The target was a peptidase S9 prolyl oligopeptidase catalytic domain-containing protein from Bacillota.

Target sequence: MNPDKQEMNAIVRTVPIDRAIPNGLDVNDFVVLMREYEKGGDYADICDSLGDRSRASADHAMRQGHLMTATTFYLNAVAAYRVGQYTIIPDTDKKLGMYRKLIDCYSEAAKLYTPEIERIEVPYKNSKMAGWLRMPQNTAGKVPVVISIGGADGWREEHHNYSSYYAERGLAYLMIDGPGQGETRLFNKMYMELNNEEALNEIVEYVSIDNRFGKIGMVGYSFGGYLVARTAGISKKLDACVINGGSYFPKEIIKFIPHFSKVFSALSNKKGTELEKFIDNMTMEGHASNITCSLLVNHGIPDPLFSAEGVEKIYNEARSTDKTLKLWKDGNHCVTNHASETITMFADFFMDRLK

Starting minibinder sequence: SEVLEVLKQMEIPDLIEVLREFFPDEEVDESAKNAKEFGPEKTARLVLTSYQMFYDPDDLEELLRVARRVLRKQRRRNR

Predicted structure:
């Protein structure tokens, strides 16, 4: 097999049906995408076309006054553009163009929610981390807030469908891109640095001084699970944490597999020796014992990227008096093949601890 | 998995030999630089992960065949 085709197939396999559909890709778009890709079409171009088609349908619905239909198709477009740009690792004009369309469509959909999904910008150093806040309806008093942190390639808009589960339970849900992620990286040029948990703790501090919010939770997915685990070890204001599909030694896979070295070079804007130093600091060793908040560790036993043994070590070393380990005998990476069970479990975990 | 149990029986040089059957030498050379730091058990898991990412994750027969061949060679050397 051609090495370039082999690497493309590997990236495409990271977006299986049980990641794509629950995270917002229309099932009919997925069918078209996979069929055209198998015929030799370009994955990113197919997704870009699918996104443009859905955006056009949404715009038409807006002109007709069909706001719920417009919301549906704006969100379908968001998912198509998001999936398409996964195959583009460097910050090329093509990636930025697709990502601009993604954000524009999400902004339109956000305006159509009641209450509107609010744009949030958290200052950090000389730039800002960008996010979307969904508030529950009909609140009395302070509202608990859960901060959602993505991984290496699954960023804030991928989590949109989770937000309803939190809002229904009276919880605010903040989907935010940290350094190296999404809008924060691509347009605000904030790259991932050593001690990235300091940036994520600034999000915790930011919400803690907003008089709308009460207790604070944080959930992290994949590499984001590692980031949240590190953040939980230093934060003084985080009340509860979920680590989903996380890692004890993420540096191992990143250093061993050249594809991931390329991904983390883009996240950090580092190369050569500076990249090696950045990656070498990616460990929970010496850090996991600092975790004292309420903790849920969720993982698939056969996870091919991050071992269950690694997250068991996080669980065992954490000093939380309230900690739960959930291992799924057949769970894939991030347990996307049990989506309803895991997202309801996370939302209930936070409801029980933050309300 | 059956494949992981075979890979766990190998020393690092033989784990790297398994990788060379499936990946270009320059990529494998980068992986090899880090394998000593990780030790044999973690390296075995990473070899399996590499295959599952870049080949069909549902078809481990070729990886198993290669792993068994390399393990037999290792055992003959250590006799």
């Amino acid at each position: 097999m051609n090495p370039d085709k082999q690497e493309m197939n590997a990236i495409v396999r990271t977006v299986p049906i049980d990641r794509a559909i629950p995270n917002g890709l229309d099932v009919n778009d997925f069918v078209v995408l996979m069929r055209e890709y198998e015929k030799g079409g370009d994955y990113a171009d197919i997704c870009d076309s699918l996104g443009d088609r859905s955006r056009a349908s949404a715009d038409h619905a807006m002109r007709q006054g069909h706001l719920m239909t417009a919301t549906t198709f704006y969100l379908n477009a968001v998912a198509a553009y998001r999936v398409g740009q996964y195959t583009i690792i460097p910050d090329t004009d093509k990636k930025l163009g697709m990502y601009r369309k993604l954000i524009d469509c999400y902004s339109e959909a956000a305006k159509l929610y009641t209450p509107e999904i609010e744009r949030i910008e958290v200052p950090y150093k000389n730039s800002k981390m960008a996010g979307w806040l969904r508030m529950p309806q009909n609140t009395a008093g302070k509202v608990p807030v859960v901060i959602s942190i993505g991984g290496a390639d699954g960023w804030r808009e991928e989590h949109h469908n989770y937000s309803s589960y939190y809002a229904e339970r009276g919880l605010a849900y903040l989907m935010i891109d940290g350094p190296g992620q999404g809008e924060t990286r691509l347009f605000n040029k904030m790259y991932m640095e050593l001690n990235n948990e300091e940036a994520l703790n600034e999000i915790v501090e930011y919400v803690s001084i907003d008089n709308r919010f009460g207790k604070i939770g944080m959930v992290g997915y994949s590499f984001g699970g590692y980031l949240v685990a590190r953040t939980a070890g230093i934060s003084k204001k985080l009340d509860a944490c979920v680590i989903n599909g996380g890692s004890y030694f993420p540096k191992e896979i990143i250093k061993f597999i050249p594809h991931f070295s390329k991904v983390f070079s883009a996240l950090s804007n580092k190369k050569g020796t500076e990249l090696e130093k950045f990656i070498d600091n990616m460990t929970m060793e010496g850090h996991a014992s600092n975790i004292t908040c309420s903790l849920l560790v969720n993982h698939g036993i056969p996870d091919p990227l991050f071992s269950a043994e690694g997250v068991e070590k996080i669980y065992n070393e954490a000093r939380s008096t309230d900690k739960t380990l959930k291992l799924w005998k057949d769970g894939n990476h991030c347990v996307t093949n049990h989506a309803s069970e895991t997202i309801t479990m996370f939302a209930d975990f936070f409801m029980d601890r933050l309300k | 998995s059956e494949v992981l149990e075979v890979l766990k029986q190998m020393e690092i040089p033989d784990l790297i030999e398994v990788l060379r059957e499936f990946f270009p030498d320059e990529e494998v050379d980068e992986s090899a630089k880090n394998a000593k730091e990780f030790g044999p058990e973690k390296t075995a898991r990473l070899v399996l992960t590499s295959y599952q990412m870049f080949y069909d994750p549902d078809d481990l027969e070729e990886l198993l065949r290669v792993a068994r061949r390399v393990l037999r060679k290792q055992r003959r050397r250590n006799r």

All structures and binding outcomes described here were computed by a predictive model, and none was measured.

The first mutant, E37H+R45K+S50L, was predicted to impair binding severely. In the starting binder, E37 of helix 3 formed a salt bridge with target K255, R45 of helix 4 formed one with target E309, and nearby S50 only grazed target F256 and I257. The mutant could not be placed reliably on the target, so its contacts were unknown. Histidine lacks the negative charge that suits K255, and leucine may have been too large for the space around the serine, but the substitutions could not be judged separately. The starting design remained the running best.

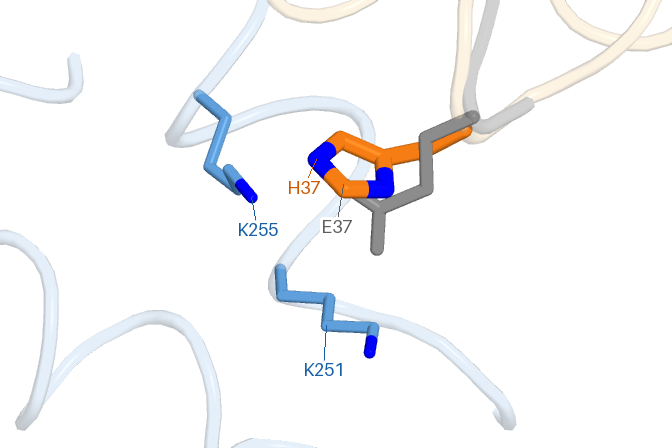
E37H near target K251 and K255, with the mutant overlaid on the earlier design's pose; in the close-ups, old side chains are gray, new ones orange and target residues blue. Dashes in these pictures mark polar contacts in a single prediction; a bond that most other predictions lack is treated as absent in the text.

For N34W+T43I, the prediction was a large impairment of binding. Binder N34, in helix 3, had rested against target K255 and hydrogen-bonded to both its side chain and its backbone, while binder T43, in helix 4, lay against target F256. No dependable complex emerged for the mutant. A bulky indole would be unlikely to reproduce the hydrogen bonds of a small amide, although crowding by the isoleucine could also have contributed.

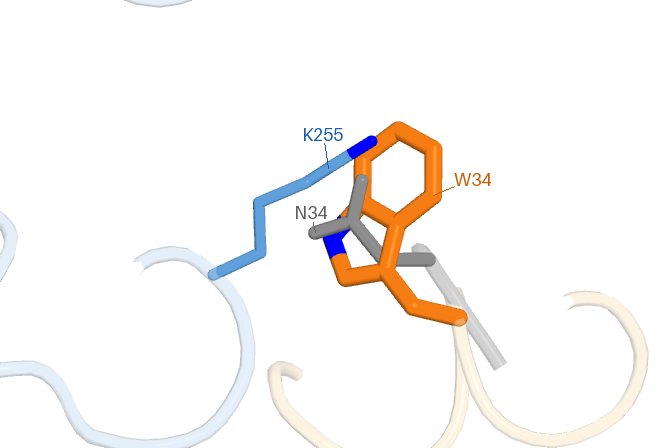
N34W beside target K255.

E37I+F38N was predicted to impair binding greatly, and its position on the target was unresolved. The substitutions removed the binder's acidic partner for target K255, along with the neighboring ring in helix 3 that had covered target E252, K255 and F256. Asparagine is small and polar, and was probably a poor companion for the aromatic face of F256. Either loss might have accounted for the result.

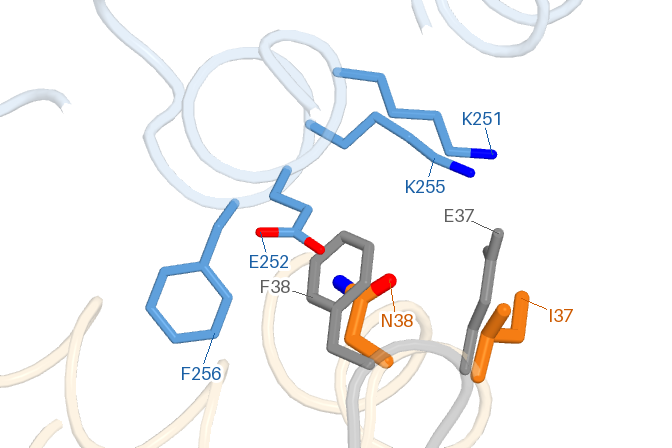
E37I and F38N, overlaid on the earlier design's pose, with target K251, E252, K255 and F256.

I16L+M53V+R65E was predicted to improve binding and became the running best. Binder M53, in helix 4, had reached target F260 and L305 and made a backbone hydrogen bond to target R13. The shorter valine kept only the contact with L305. Binder positions 16 and 65, in helices 2 and 5, had no persistent target contact before or after.

Elsewhere, the backbone of binder F22 gained a hydrogen bond to target Q6, and binder Q52 settled against target P304. Binder F54 lost its packing with target Q6 and E7, and binder P57 drew away from target R13. A compact side chain at 53 may have let helix 4 sit more comfortably against the target loop bearing P304 and L305, though the other two substitutions could have acted through the binder's fold.

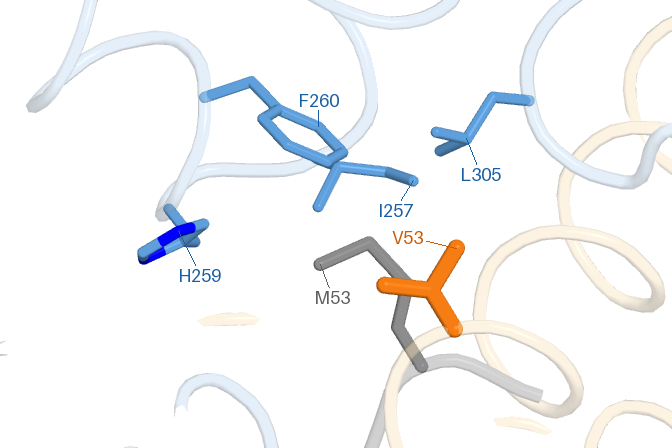
M53V among target I257, H259, F260 and L305.

With F23Y+K42R+T49R, predicted binding was heavily impaired. Binder T49, in helix 4, had touched target I253 and hydrogen-bonded to the backbone of target P304. Arginine gave up the I253 contact but lay against P304, bonded to the backbones of P304 and L305, and formed a salt bridge with target E252. Binder R42 preserved the lysine's packing and salt bridge with E252, while the binder's loop residue 23 lost a marginal contact with target Q6.

Binder S50, V53 and F54 also gained packing, so the contacts did not explain the decline. One possibility was that fitting a long, charged side chain into the threonine's partly hydrophobic site cost more than its new bonds returned.

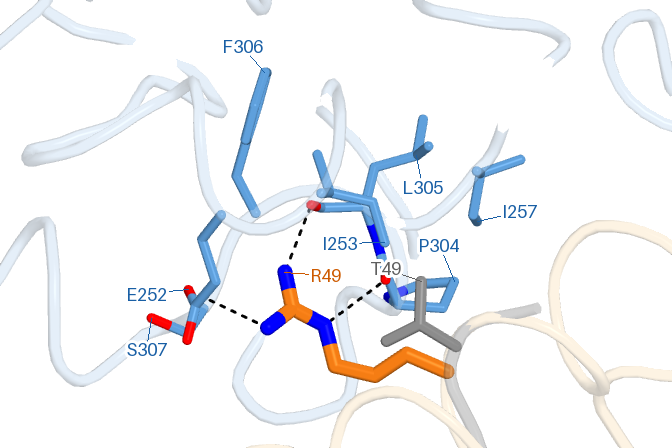
T49R with target E252, I253, I257, P304, L305, F306 and S307.

K42L+T43V was predicted to improve binding, and both helix 4 substitutions entered the running best. Leucine still lay against target E252, though without the lysine's salt bridge, and valine maintained the threonine's contact with target F256. Binder N34 lost its hydrogen bond to the backbone of target K255.

Valine has nearly the shape of threonine, with a methyl in place of the hydroxyl, and so plausibly offered F256 a more hydrophobic surface without added bulk. That interpretation allowed for the earlier result with the larger isoleucine, although neither was tested alone. The salt bridge from position 42 appeared dispensable, as solvent-exposed ion pairs often are.

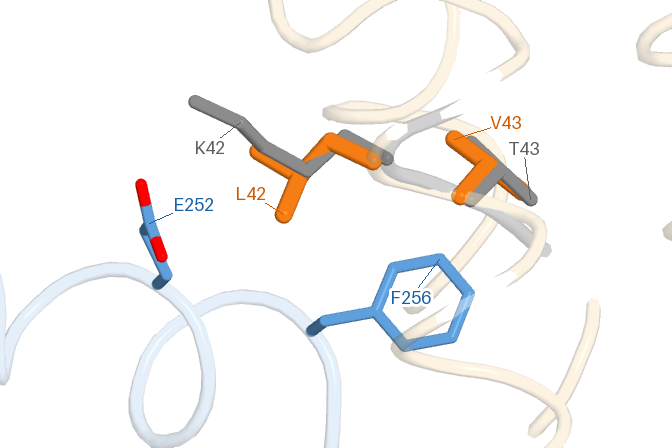
K42L and T43V next to target E252 and F256.

The mutant F38I+L42K+L46I was predicted to impair binding sharply. In the running best, binder F38 contacted target K255 and F256, binder L42 met target E252, and binder L46, in helix 4, lay across target I253 and F256. The model found no convincing arrangement for the mutant. Both isoleucines preserved hydrophobicity, but branching close to the backbone changes a side chain's shape and may have spoiled the fit around F256. The return of lysine at 42 could have added to the penalty.

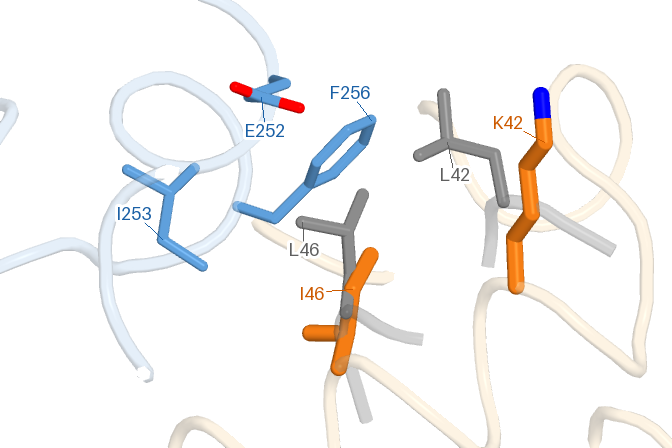
L46I and L42K with target E252, I253 and F256.

A severe impairment of binding was predicted for N34H+L46G+Q52I, which yielded no reliable complex. Glycine removed the side chain with which binder L46 had covered target I253 and F256, and it also tends to destabilize helices. The other substitutions altered binder N34, which had hydrogen-bonded to target K255, and binder Q52, which had leaned on target P304. A hole in the hydrophobic contact was a plausible cause, though not an isolated one.

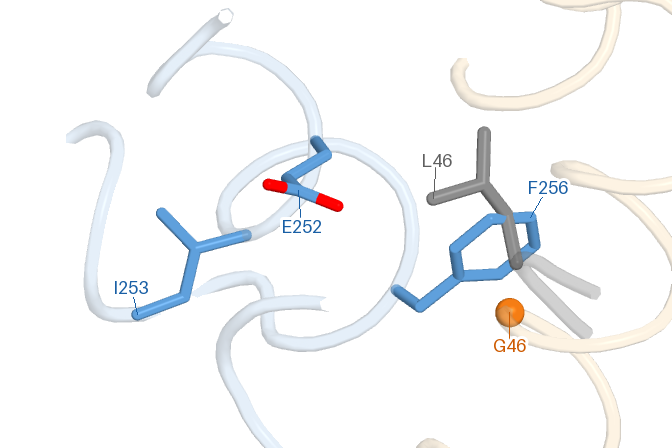
L46G facing target E252, I253 and F256.

F38I+T49W+F54I was predicted to impair binding drastically, leaving the binder's placement uncertain. Binder F54, toward the end of helix 4, had nestled among target A10, I257 and H259, with its backbone hydrogen-bonded to target R13. Isoleucine could in principle retain that bond but would fill less of the site. Tryptophan at 49 replaced the small residue bonded to the target's P304 backbone with a very large one, and isoleucine at 38 again changed the surface presented to target K255 and F256.

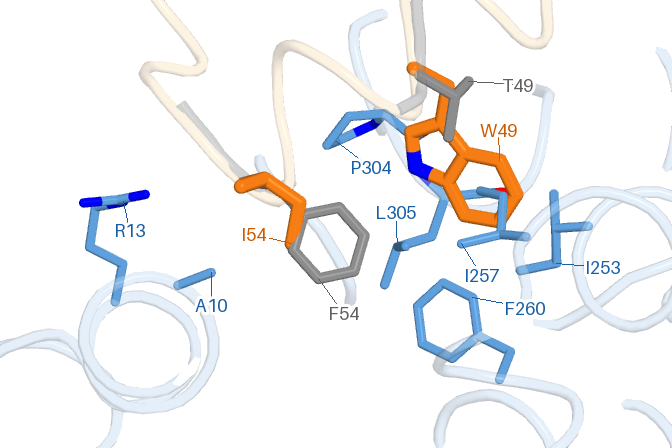
T49W and F54I, overlaid on the earlier design's pose, with target A10, R13, I253, I257, F260, P304 and L305.

V43T+L46A+T49I was predicted to impair binding by a wide margin, and no trustworthy contacts were obtained. All three positions lay on the target-facing side of helix 4. Threonine returned a hydroxyl to the vicinity of target F256, alanine shortened the residue spanning target I253 and F256, and isoleucine lacked the hydroxyl that probably linked binder T49 to the backbone of target P304. Since alanine favors helices, lost packing seemed a better common explanation than helix stability for the poor results at position 46.

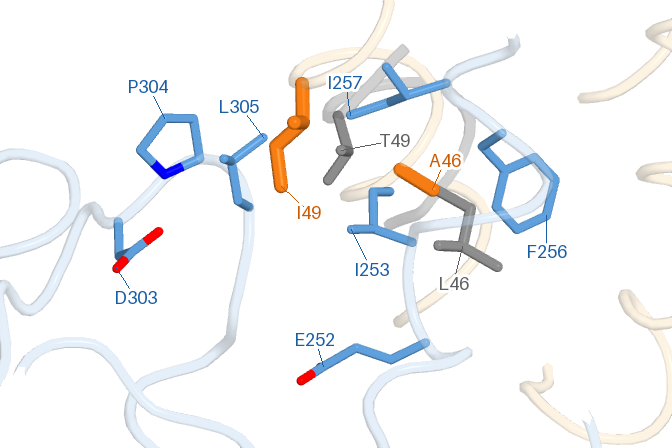
T49I and L46A with target E252, I253, F256, I257, D303, P304 and L305.

For M10L+P13E+F38L, the model predicted improved binding, and this mutant became the running best. Binder F38 had touched target K255 and F256, whereas leucine contacted only F256. Binder L16 now joined the packing around F256, and binder N34 regained its hydrogen bond to the K255 backbone, although binder E37 came close to the similarly charged target D280.

Leucine may have suited position 38 because it is hydrophobic, unlike asparagine, and branches farther from the backbone than isoleucine. Binder positions 10, in a loop, and 13, in helix 2, made no lasting target contact in either form. They could nevertheless have adjusted helix 2, so the gain could not be assigned to F38L alone.

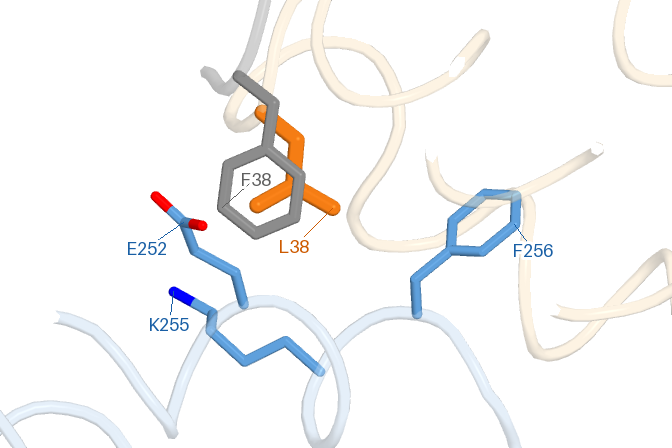
F38L beside target E252, K255 and F256.

T49L+V53Q was predicted to impair binding markedly, to the point that the complex could not be modelled with confidence. In the running best, binder T49 fitted against target I257, P304 and L305 while hydrogen-bonding to the P304 backbone, and binder V53 lay against P304 and L305. Leucine could not supply a side-chain hydrogen bond, and glutamine brought a longer, polar group to a hydrophobic patch. Together with the arginine, tryptophan and isoleucine mutants, this suggested that position 49 needed both small size and a hydroxyl.

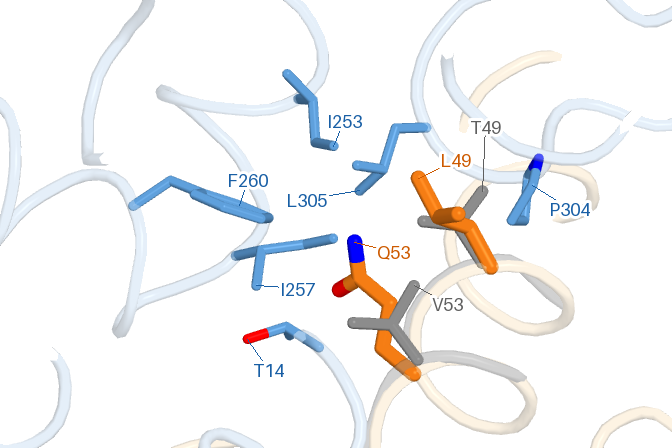
V53Q and T49L, overlaid on the earlier design's pose, with target T14, I253, I257, F260, P304 and L305.

L42K+V53M+L60E was predicted to impair binding. Lysine restored the salt bridge to target E252. Methionine recovered its contact with target F260 and its backbone hydrogen bond to target R13, keeping L305 but giving up P304. Binder position 60, in helix 5, stayed out of steady contact.

Binder F54 gained a backbone hydrogen bond to target Q6, and an unfavorable approach between binder E27 and target E7 disappeared. However, binder L16 left target F256, and binder F22 lost its bond to Q6. The decline agreed with the earlier gains that accompanied leucine at 42 and valine at 53, though L60E might also have unsettled the fold.

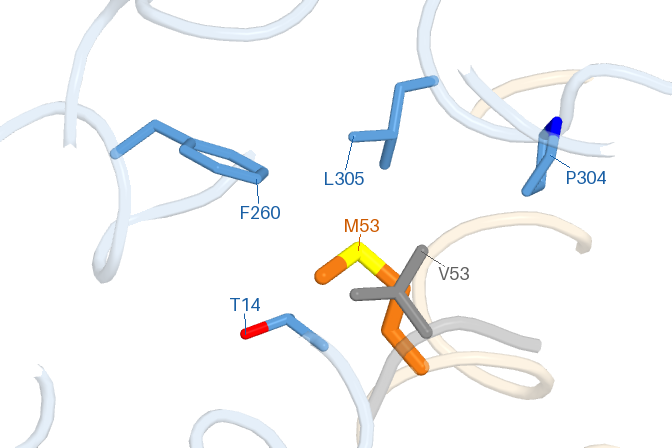
V53M with target T14, F260, P304 and L305.

Binding was predicted to be impaired by F23Q+P24F+Y55W. The binder's loop residues F23 and P24 had only brushed target Q6. Glutamine did the same, while the new phenylalanine reached target M1, N2 and P3. Binder Y55, in helix 4, had made a backbone hydrogen bond to target R13, but tryptophan retained only faint contact with Q6 and R13. Packing against a probably mobile chain terminus may not have compensated for losing that bond and the proline's restraint on the loop.

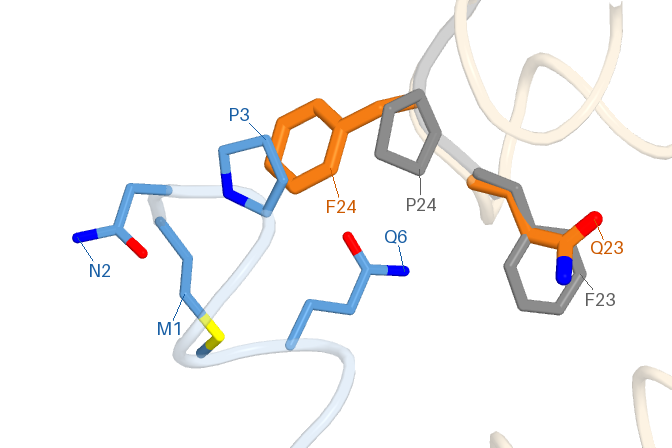
P24F and F23Q near target M1, N2, P3 and Q6.

The best design overall was therefore the one obtained with M10L+P13E+F38L, which also carried I16L+M53V+R65E and K42L+T43V. Its interface was modelled with confidence, and it was predicted to bind far better than the starting design.

Final minibinder sequence: SEVLEVLKQLEIEDLLEVLREFFPDEEVDESAKNAKELGPELVARLVLTSYQVFYDPDDLEELLEVARRVLRKQRRRNR

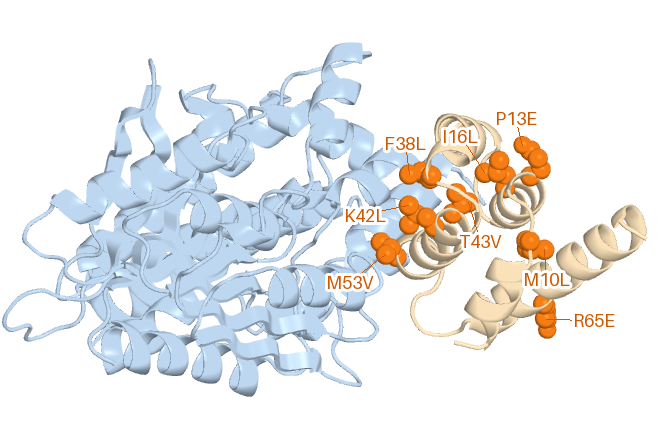
The whole final complex, with the target in pale blue, the binder in pale orange and side chains that differ from the start as orange spheres.

Because substitutions were always combined, the preferences at individual positions remained inferences. The predictions chiefly favored a close hydrophobic enclosure of target F256, supplied by binder L16, L19, L38, V43, L46 and V47, with S31 bonding to its backbone and L42 resting on nearby target E252. At the target's P304 and L305 loop, they favored a small hydroxyl-bearing residue, T49, beside a compact hydrophobic one, V53. The best design also retained binder N34 and E37 as polar and acidic partners for target K255, the F54 ring among target A10, I257, H259 and F260, and backbone hydrogen bonds from F54 and Y55 to target R13.

The predictions disfavored mutants that shortened or reshaped binder L46, placed isoleucine or asparagine at 38, enlarged T49, or removed the partners of target K255. Added salt bridges to target E252 accompanied weaker predicted binding, and the modelled gains came instead with modestly sized, well-fitting nonpolar side chains.